Substitutions in an antibody Fv against antibiotic biosynthesis monooxygenase

The target was antibiotic biosynthesis monooxygenase from Actinomycetota (residues unprefixed): MILEHAWLTVIEGREAEFESAMAKAFAIIESAPGCHGAEVRRVVESLNYVLIVKWDSVKAHMEGFRTSPLFEEWRAATHHFYSEKPYVIHYSEPIAR

The starting Fv had heavy (H:) and light (L:) chains, each numbered sequentially: VH: QVQLQESGPGLVKPSETLSLTCTVSGFTSPIRQDHWVRQAPGKGLEWLGVISATGDTDYNTPFTSRLTISVDTSKNQFSLKLSSVTAADTAVYYCARKPLLGSIHWGQGTLVTVSS VL: EIVLTQSPDFQSVTPKEKVTITCRASQSLENRLHWYQQKPDQSPKLLIKHVKKLESGIPSRFSGSGSGTDFTLTINSLEAEDAATYYCQQSNDSTDTFGQGTKLEIK

Structure prediction before any mutation:
Amino acid sequence: MILEHAWLTVIEGREAEFESAMAKAFAIIESAPGCHGAEVRRVVESLNYVLIVKWDSVKAHMEGFRTSPLFEEWRAATHHFYSEKPYVIHYSEPIAR
Amino acid sequence: QVQLQESGPGLVKPSETLSLTCTVSGFTSPIRQDHWVRQAPGKGLEWLGVISATGDTDYNTPFTSRLTISVDTSKNQFSLKLSSVTAADTAVYYCARKPLLGSIHWGQGTLVTVSS
Amino acid sequence: EIVLTQSPDFQSVTPKEKVTITCRASQSLENRLHWYQQKPDQSPKLLIKHVKKLESGIPSRFSGSGSGTDFTLTINSLEAEDAATYYCQQSNDSTDTFGQGTKLEIK
Repeated sequence: MILEHAWLTVIEGREAEFESAMAKAFAIIESAPGCHGAEVRRVVESLNYVLIVKWDSVKAHMEGFRTSPLFEEWRAATHHFYSEKPYVIHYSEPIAR
Repeated sequence: QVQLQESGPGLVKPSETLSLTCTVSGFTSPIRQDHWVRQAPGKGLEWLGVISATGDTDYNTPFTSRLTISVDTSKNQFSLKLSSVTAADTAVYYCARKPLLGSIHWGQGTLVTVSS
Repeated sequence: EIVLTQSPDFQSVTPKEKVTITCRASQSLENRLHWYQQKPDQSPKLLIKHVKKLESGIPSRFSGSGSGTDFTLTINSLEAEDAATYYCQQSNDSTDTFGQGTKLEIK
């Protein structure tokens, strides 16, 4: 499994509203084929947020979810809170011990 | 120090494909958004599209059928292909990189002329 | 599609005067509005991000204000080096767009 890491910049003053909306929106992304859980955390050192999602693969995220009707539902529920396009990167499975 | 450099043919024939590459030198965070913007002679700035490090793209509506933006992370490059060009596509083409943290970086621009 | 309309298209200005450029959006942007400067034969330069946040190295004579659909760039004491074309730019989660530009020339 791989991790999606999205850096989110929320419109100043809409943080509480965003947190409430996101709490309801997790059901959308967590229903996507290949998703194994999602969480949003507030950055301790700033007013930003990170979205962390476990995916079976980069393909499940980028070609499966992002091209599906579920993504349009997810975007409609969440993306109007952002002051700029989310910054996204993927992390591999954990490095072997 | 970060530098962006556009490269590609300066002259393209009508109906052919305009192809440009932006090469980024110096350190930039792999978390970023890469843009193409153009400016026809004597005209304003026109945003063409963006590609993320993950390959996700968004294109300006008039260009969705003709424009492809791609990224090659191993070469620290991103590219533009604009198909079926006409004289209206003559412009200075700029690449730009917006890293997660820090200021946006612009290339110097390259003139592409569409002429037979 | 979000359309940005700047006013004026062109303004001839005298050094030390206050200059105001407006940008009107076809729909509410909240704070997703930015200002760029472009001098002849140069790449665009970001001046102000998110309506009012001045970028590092930009002189304090530049300021931004507004919200929703109506935004303003102000130069409080114009200097000769400020002769340029100014663009507003919106950002959202899918597209960016620029206003048509406002050209400032020194009288």

All structures and effects on binding here are a prediction model's best guesses, not measurements.

1. The H:T54I and L:D96E double mutant was predicted to bind more avidly than the starting design, and became the parent for the next round. In CDR-H2, H:Ile54 lay against Met62, Val88, Ile89 and His90, as threonine had, and this largely nonpolar patch may prefer the more hydrophobic side chain. Neither acid at L:96 in CDR-L3 made lasting contact, and L:Ser91 lost its hydrogen bond to the Ser83 backbone. The two substitutions' contributions could not be separated.

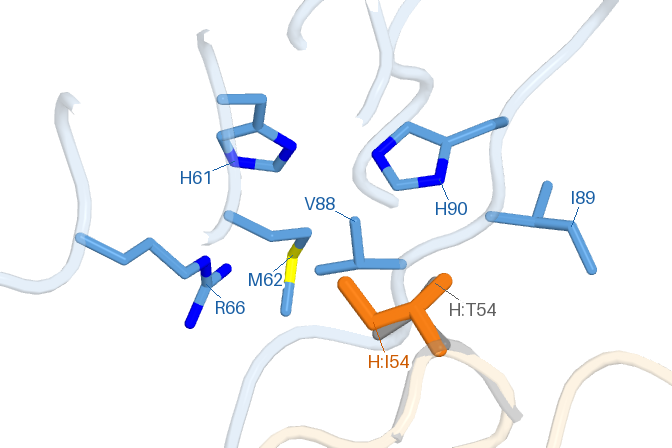
H:T54I is shown with the old side chain gray, the new one orange, and target residues including Met62, Val88, Ile89 and His90 blue. Only one of the repeated predictions is pictured each time, with dashes for its possible hydrogen bonds; the discussion ignores those that don't recur across predictions.

2. When L:E30I was modeled, the complex was greatly destabilized, and the parent stayed. L:Glu30 in CDR-L1 had touched Ile11 and formed a salt bridge with Arg14. Isoleucine kept only Ile11, and new contacts from L:Arg32 and L:His50 apparently could not replace the charge pair.

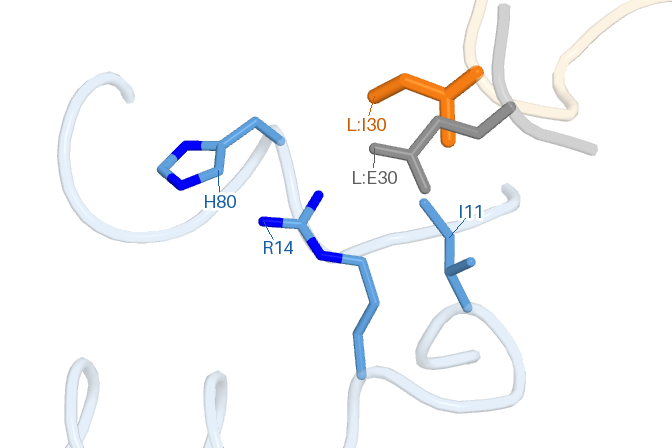
L:E30I is shown with the target's Ile11, Arg14 and His80.

3. The H:G102S substitution enhanced predicted affinity and was carried forward. Neither residue at this CDR-H3 position held on to the target, but H:Lys98 gained a hydrogen bond to Tyr87 and H:Leu101 settled against Trp7. Serine, being less flexible than glycine, may have steadied the loop.

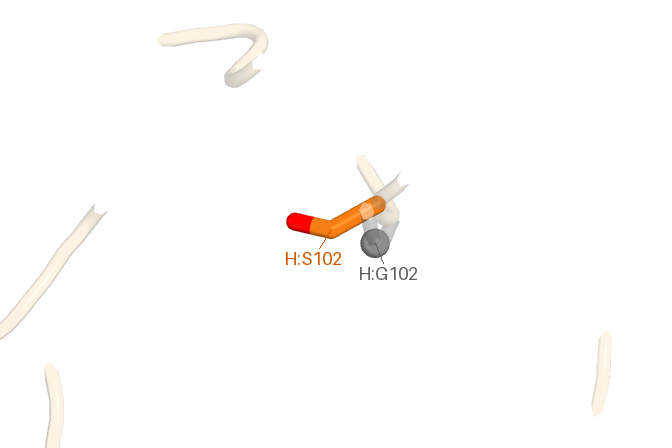
H:G102S is shown with no target residue near enough to draw.

4. The H:R32K mutant was expected to bind much as the parent did, and was not kept. Both basic side chains only grazed Tyr87 from CDR-H1, so there was probably little to gain or lose.

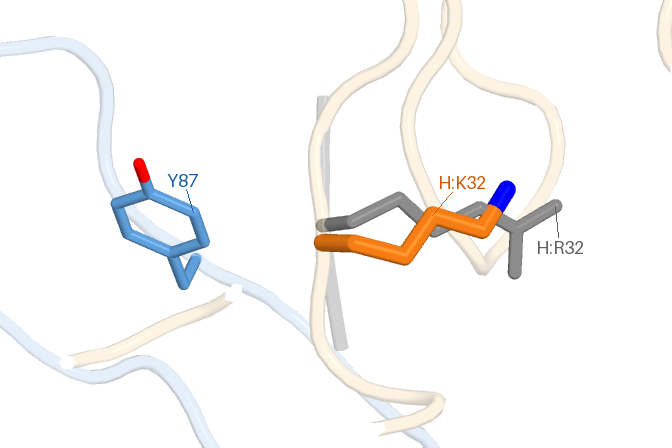
H:R32K is shown beside the target's Tyr87.

5. When H:I54Q and H:L101W were modeled together, the complex was strongly destabilized, and both were dropped. Glutamine still touched Met62 and hydrogen-bonded to the Val88 backbone, but gave up the packing with Val88, Ile89 and His90. Tryptophan met Trp7 as leucine had, while H:Val50, H:Asp56 and H:Lys98 lost contacts. A polar amide on the nonpolar patch was a plausible cause, though the bulkier tryptophan could have contributed.

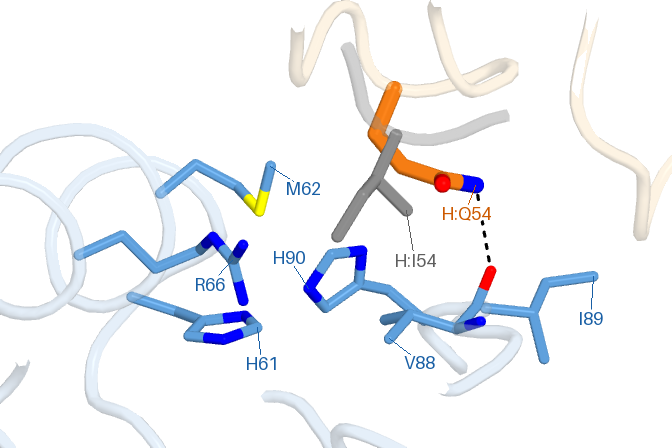
H:I54Q is shown among the target's Met62, Val88, Ile89 and His90.

6. The L:D93A substitution was about neutral for predicted affinity and was left behind. Alanine rested against His79 just as aspartate had, suggesting that this CDR-L3 contact did not need a charge.

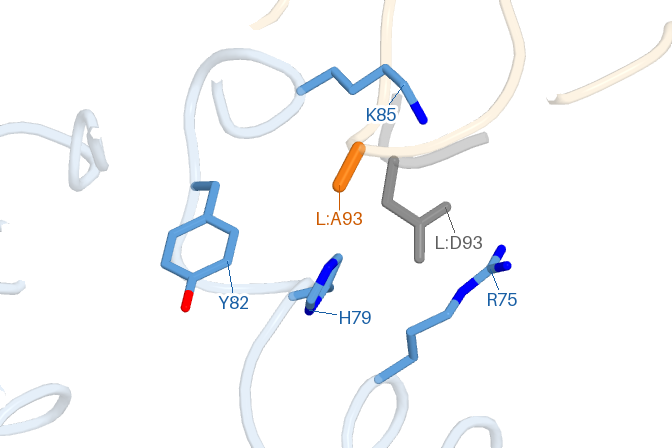
L:D93A is shown with the target's Arg75, His79, Tyr82 and Lys85.

7. The H:Q33Y mutant was predicted to bind about as avidly as the parent, which stayed. In CDR-H1, tyrosine preserved glutamine's contacts with Lys85 and Tyr87 and its hydrogen bond to the Pro86 backbone. Added packing with Pro86 and a bond from the L:Ser94 backbone to Lys85 may have balanced the losses, which included the salt bridge from H:Asp56 to Lys85.

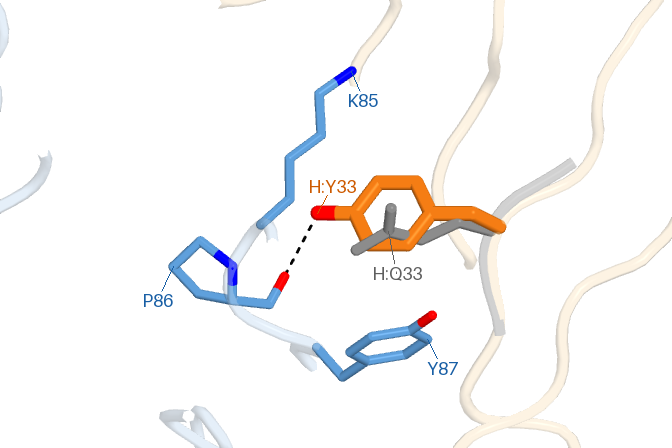
H:Q33Y is shown with the target's Lys85, Pro86 and Tyr87.

8. Modeling L:R32K with L:D93R destabilized the complex, so neither was kept. In CDR-L1, lysine retained Ser83 and the hydrogen bond to the Tyr82 backbone and reached Ile11, but lost arginine's bond to the His80 backbone. L:Arg93 let go of His79. Either loss might have mattered.

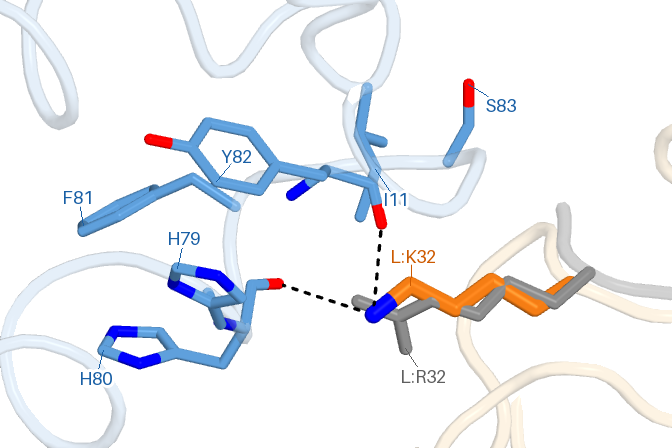
L:R32K is shown near the target's Ile11, His80, Tyr82 and Ser83.

9. The L:H50P substitution enhanced computed affinity and joined the parent. Histidine in CDR-L2 had only brushed Ser83 and Glu84, and proline made no persistent contact, so the benefit was probably indirect. L:Asn92 gained a main-chain hydrogen bond with Lys85, L:Arg32 reached Ile11, and L:Asp93 met Tyr82. These apparently outweighed lost hydrogen bonds to Tyr87 and His80 and looser packing at Arg14.

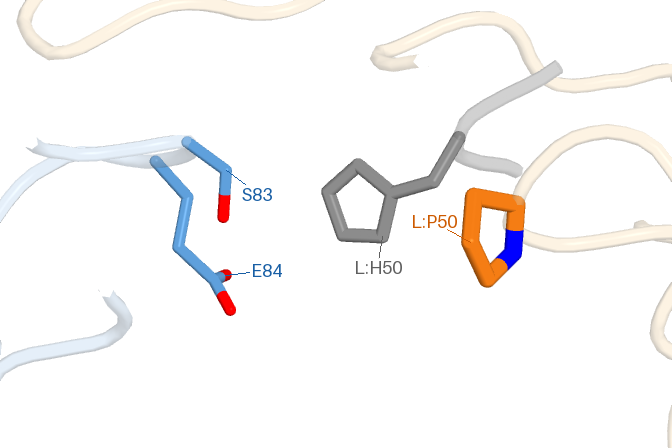
L:H50P is shown beside the target's Ser83 and Glu84.

10. The H:P99T mutant was expected to bind less avidly than the parent and was discarded. Both residues merely skimmed Tyr87, but H:Leu101 came away from Trp7. Proline's rigid ring may have held CDR-H3 in shape for that contact.

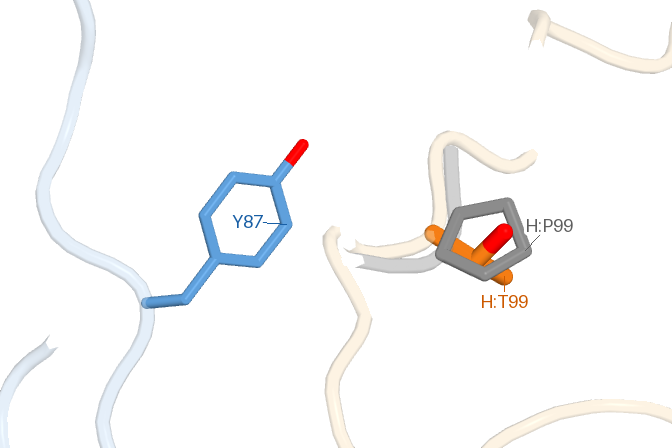
H:P99T is shown beside the target's Tyr87.

11. When H:L100Y was modeled, the stability of the complex was essentially unaffected, and leucine stayed. Tyrosine kept the CDR-H3 contacts with Trp7 and Tyr87 and added a hydrogen bond to Asn48. H:Ile31 replaced H:Leu101 against Trp7, and the bond from L:Ser91 to Ser83, which the parent had regained, was lost. The trade seemed to be even.

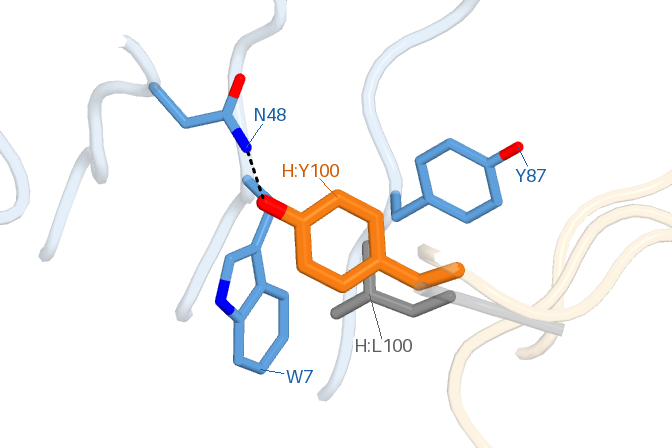
H:L100Y is shown with the target's Trp7, Asn48 and Tyr87.

12. Together, H:R32G and L:P50H sharply reduced predicted affinity and were rejected. Glycine, like arginine, hardly reached Tyr87. The restored histidine engaged Ser83 and Glu84, but L:Ser91 and L:Asn92 lost their hydrogen bonds to the target backbone. Undoing round 9 probably explained part of the fall, and glycine may also have loosened CDR-H1.

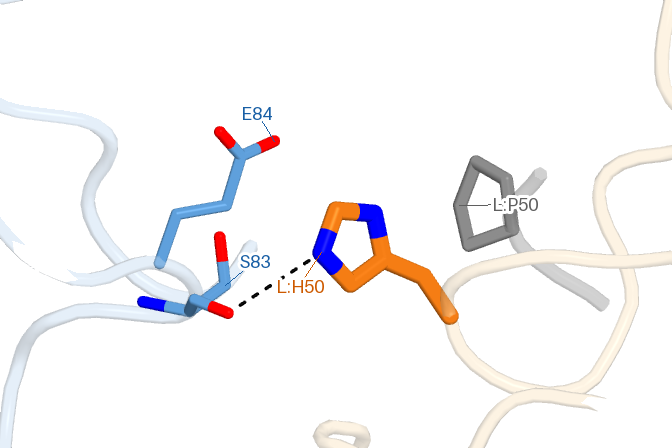
L:P50H is shown beside the target's Ser83 and Glu84.

13. The H:I31W and L:D93G double mutant was predicted to bind much like the parent and was not adopted. In CDR-H1, tryptophan added His5 and Trp7 to isoleucine's contacts with Tyr87 and Ile89, while glycine gave up the packing with His79 and Tyr82. Hydrogen bonds came and went elsewhere, so gains and losses may have canceled.

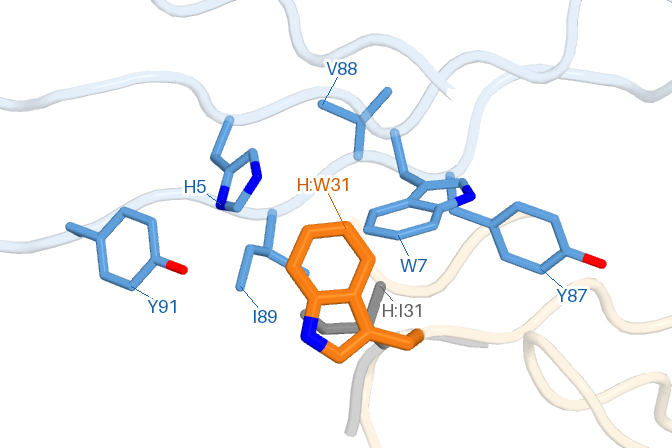
H:I31W is shown among the target's His5, Trp7, Tyr87 and Ile89.

14. When L:N92G was modeled, the complex was destabilized, and asparagine stayed. Its main-chain hydrogen bond with Lys85 disappeared, as did the contact between L:Asp93 and Tyr82. Glycine has the atoms for that bond, so its flexibility was the likelier problem.

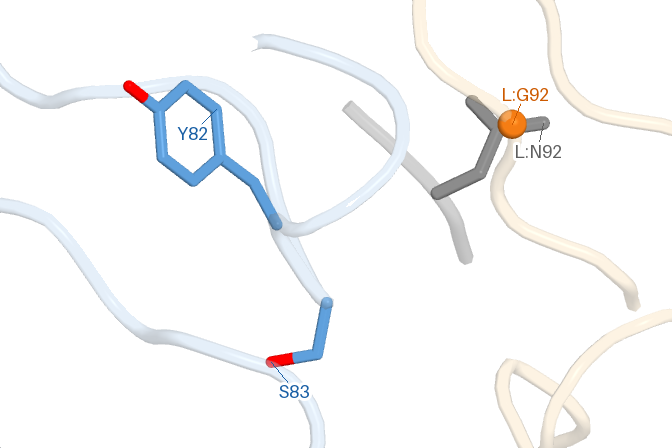
L:N92G is shown with the target's Tyr82 and Ser83.

15. The H:D56R substitution greatly reduced predicted affinity and was dropped. H:Asp56 in CDR-H2 had formed salt bridges with Arg66 and Lys85, both of which would presumably repel arginine. The mutant could not be placed reliably on the target, so its contacts remained unknown.

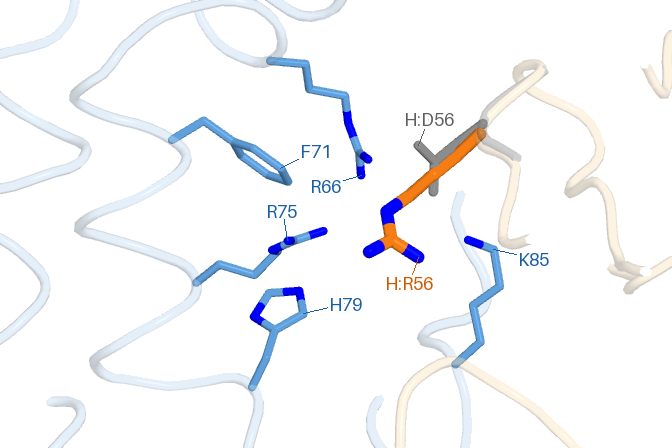
H:D56R is laid onto the parent's pose, near the target's Arg66, Arg75 and Lys85.

16. The H:V50D and H:I54Q double mutant was expected to bind far less avidly, and the parent stood. In CDR-H2, aspartate replaced valine's packing against Lys85 with a salt bridge, but H:Gln33 and H:Asp56 lost their hold on that lysine. H:Gln54 traded its predecessor's packing for a hydrogen bond to the Val88 backbone. Both designs with this glutamine fared badly, although it was never tested alone.

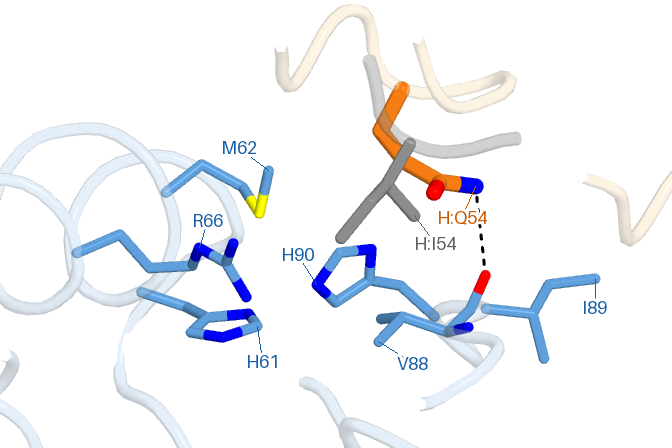
H:I54Q is shown near the target's Met62, Arg66, Val88 and Ile89.

17. Modeling H:V50W with L:D93A strongly destabilized the complex, and neither was retained. Tryptophan still touched Lys85, but H:Asp56 and L:Asn92 lost their bonds to it, L:Ser91 released Ser83, and alanine left His79 and Tyr82. Since L:D93A had been neutral in an earlier parent, crowding by tryptophan seemed the likelier cause.

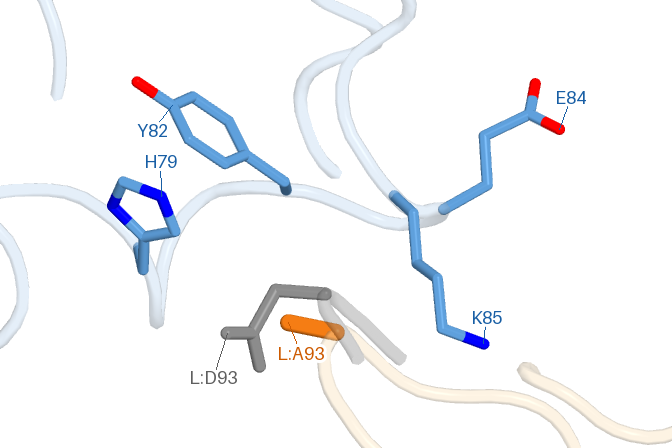
L:D93A is shown with the target's His79, Tyr82, Glu84 and Lys85.

18. The H:Q33E substitution severely reduced computed affinity and was not kept. Glutamine had hydrogen-bonded to the backbone of Lys85 and Pro86 and leaned against Lys85 and Tyr87. Glutamate made only a salt bridge to Lys85, while H:Asp56 lost its own. Glutamine and tyrosine can both donate a hydrogen bond, whereas charged glutamate cannot, which may explain the contrast with round 7.

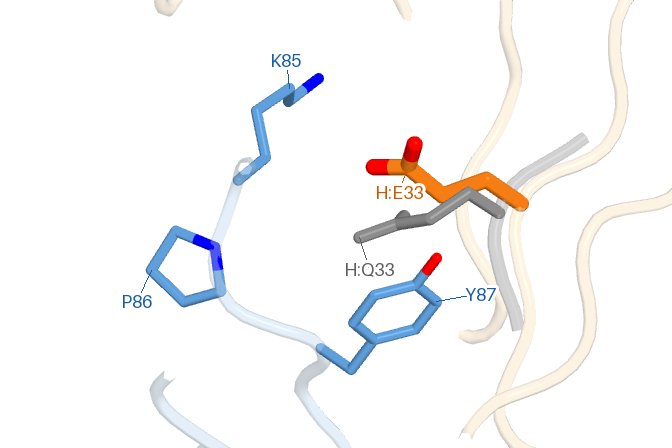
H:Q33E is shown with the target's Lys85, Pro86 and Tyr87.

The best design, from round 9, carried H:T54I, H:G102S, L:H50P and L:D96E and was predicted to bind far better than the start: VH: QVQLQESGPGLVKPSETLSLTCTVSGFTSPIRQDHWVRQAPGKGLEWLGVISAIGDTDYNTPFTSRLTISVDTSKNQFSLKLSSVTAADTAVYYCARKPLLSSIHWGQGTLVTVSS VL: EIVLTQSPDFQSVTPKEKVTITCRASQSLENRLHWYQQKPDQSPKLLIKPVKKLESGIPSRFSGSGSGTDFTLTINSLEAEDAATYYCQQSNDSTETFGQGTKLEIK

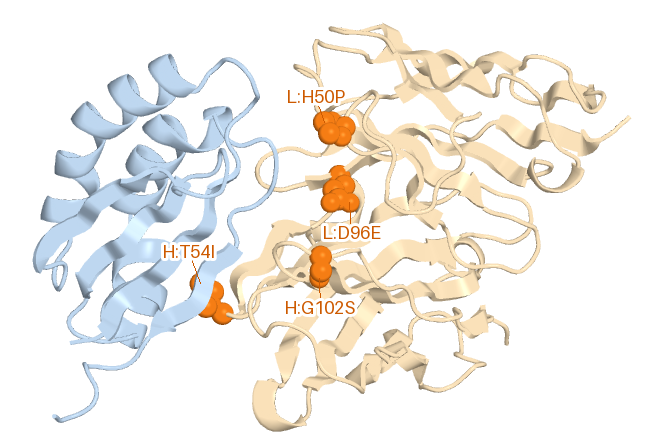
The final complex is shown with the target pale blue, the binder pale orange, and side chains that differ from the start as orange spheres.

The predictions favored a binder that gripped the target from Ser83 to His90, especially around Lys85. That meant acids at H:56 and H:58, a compact valine at H:50, and a hydrogen-bond donor at H:33, with L:Ser91 and L:Asn92 bonding to the target backbone. Hydrophobic side chains suited H:54, against Met62 and Val88 to His90, and H:31, H:100 and H:101, across Trp7, Tyr87 and Ile89. An acid at L:30 suited Arg14, while H:Pro99, H:Ser102 and L:Pro50 seemed to help through loop shape.

The predictions argued against removing the charge at L:30 or reversing it at H:56, against glycine at L:92, and, less certainly, against glutamine at H:54 or bulk at H:50. Extra acids beside Lys85 were also best avoided, since each new salt bridge came with the loss of an existing one.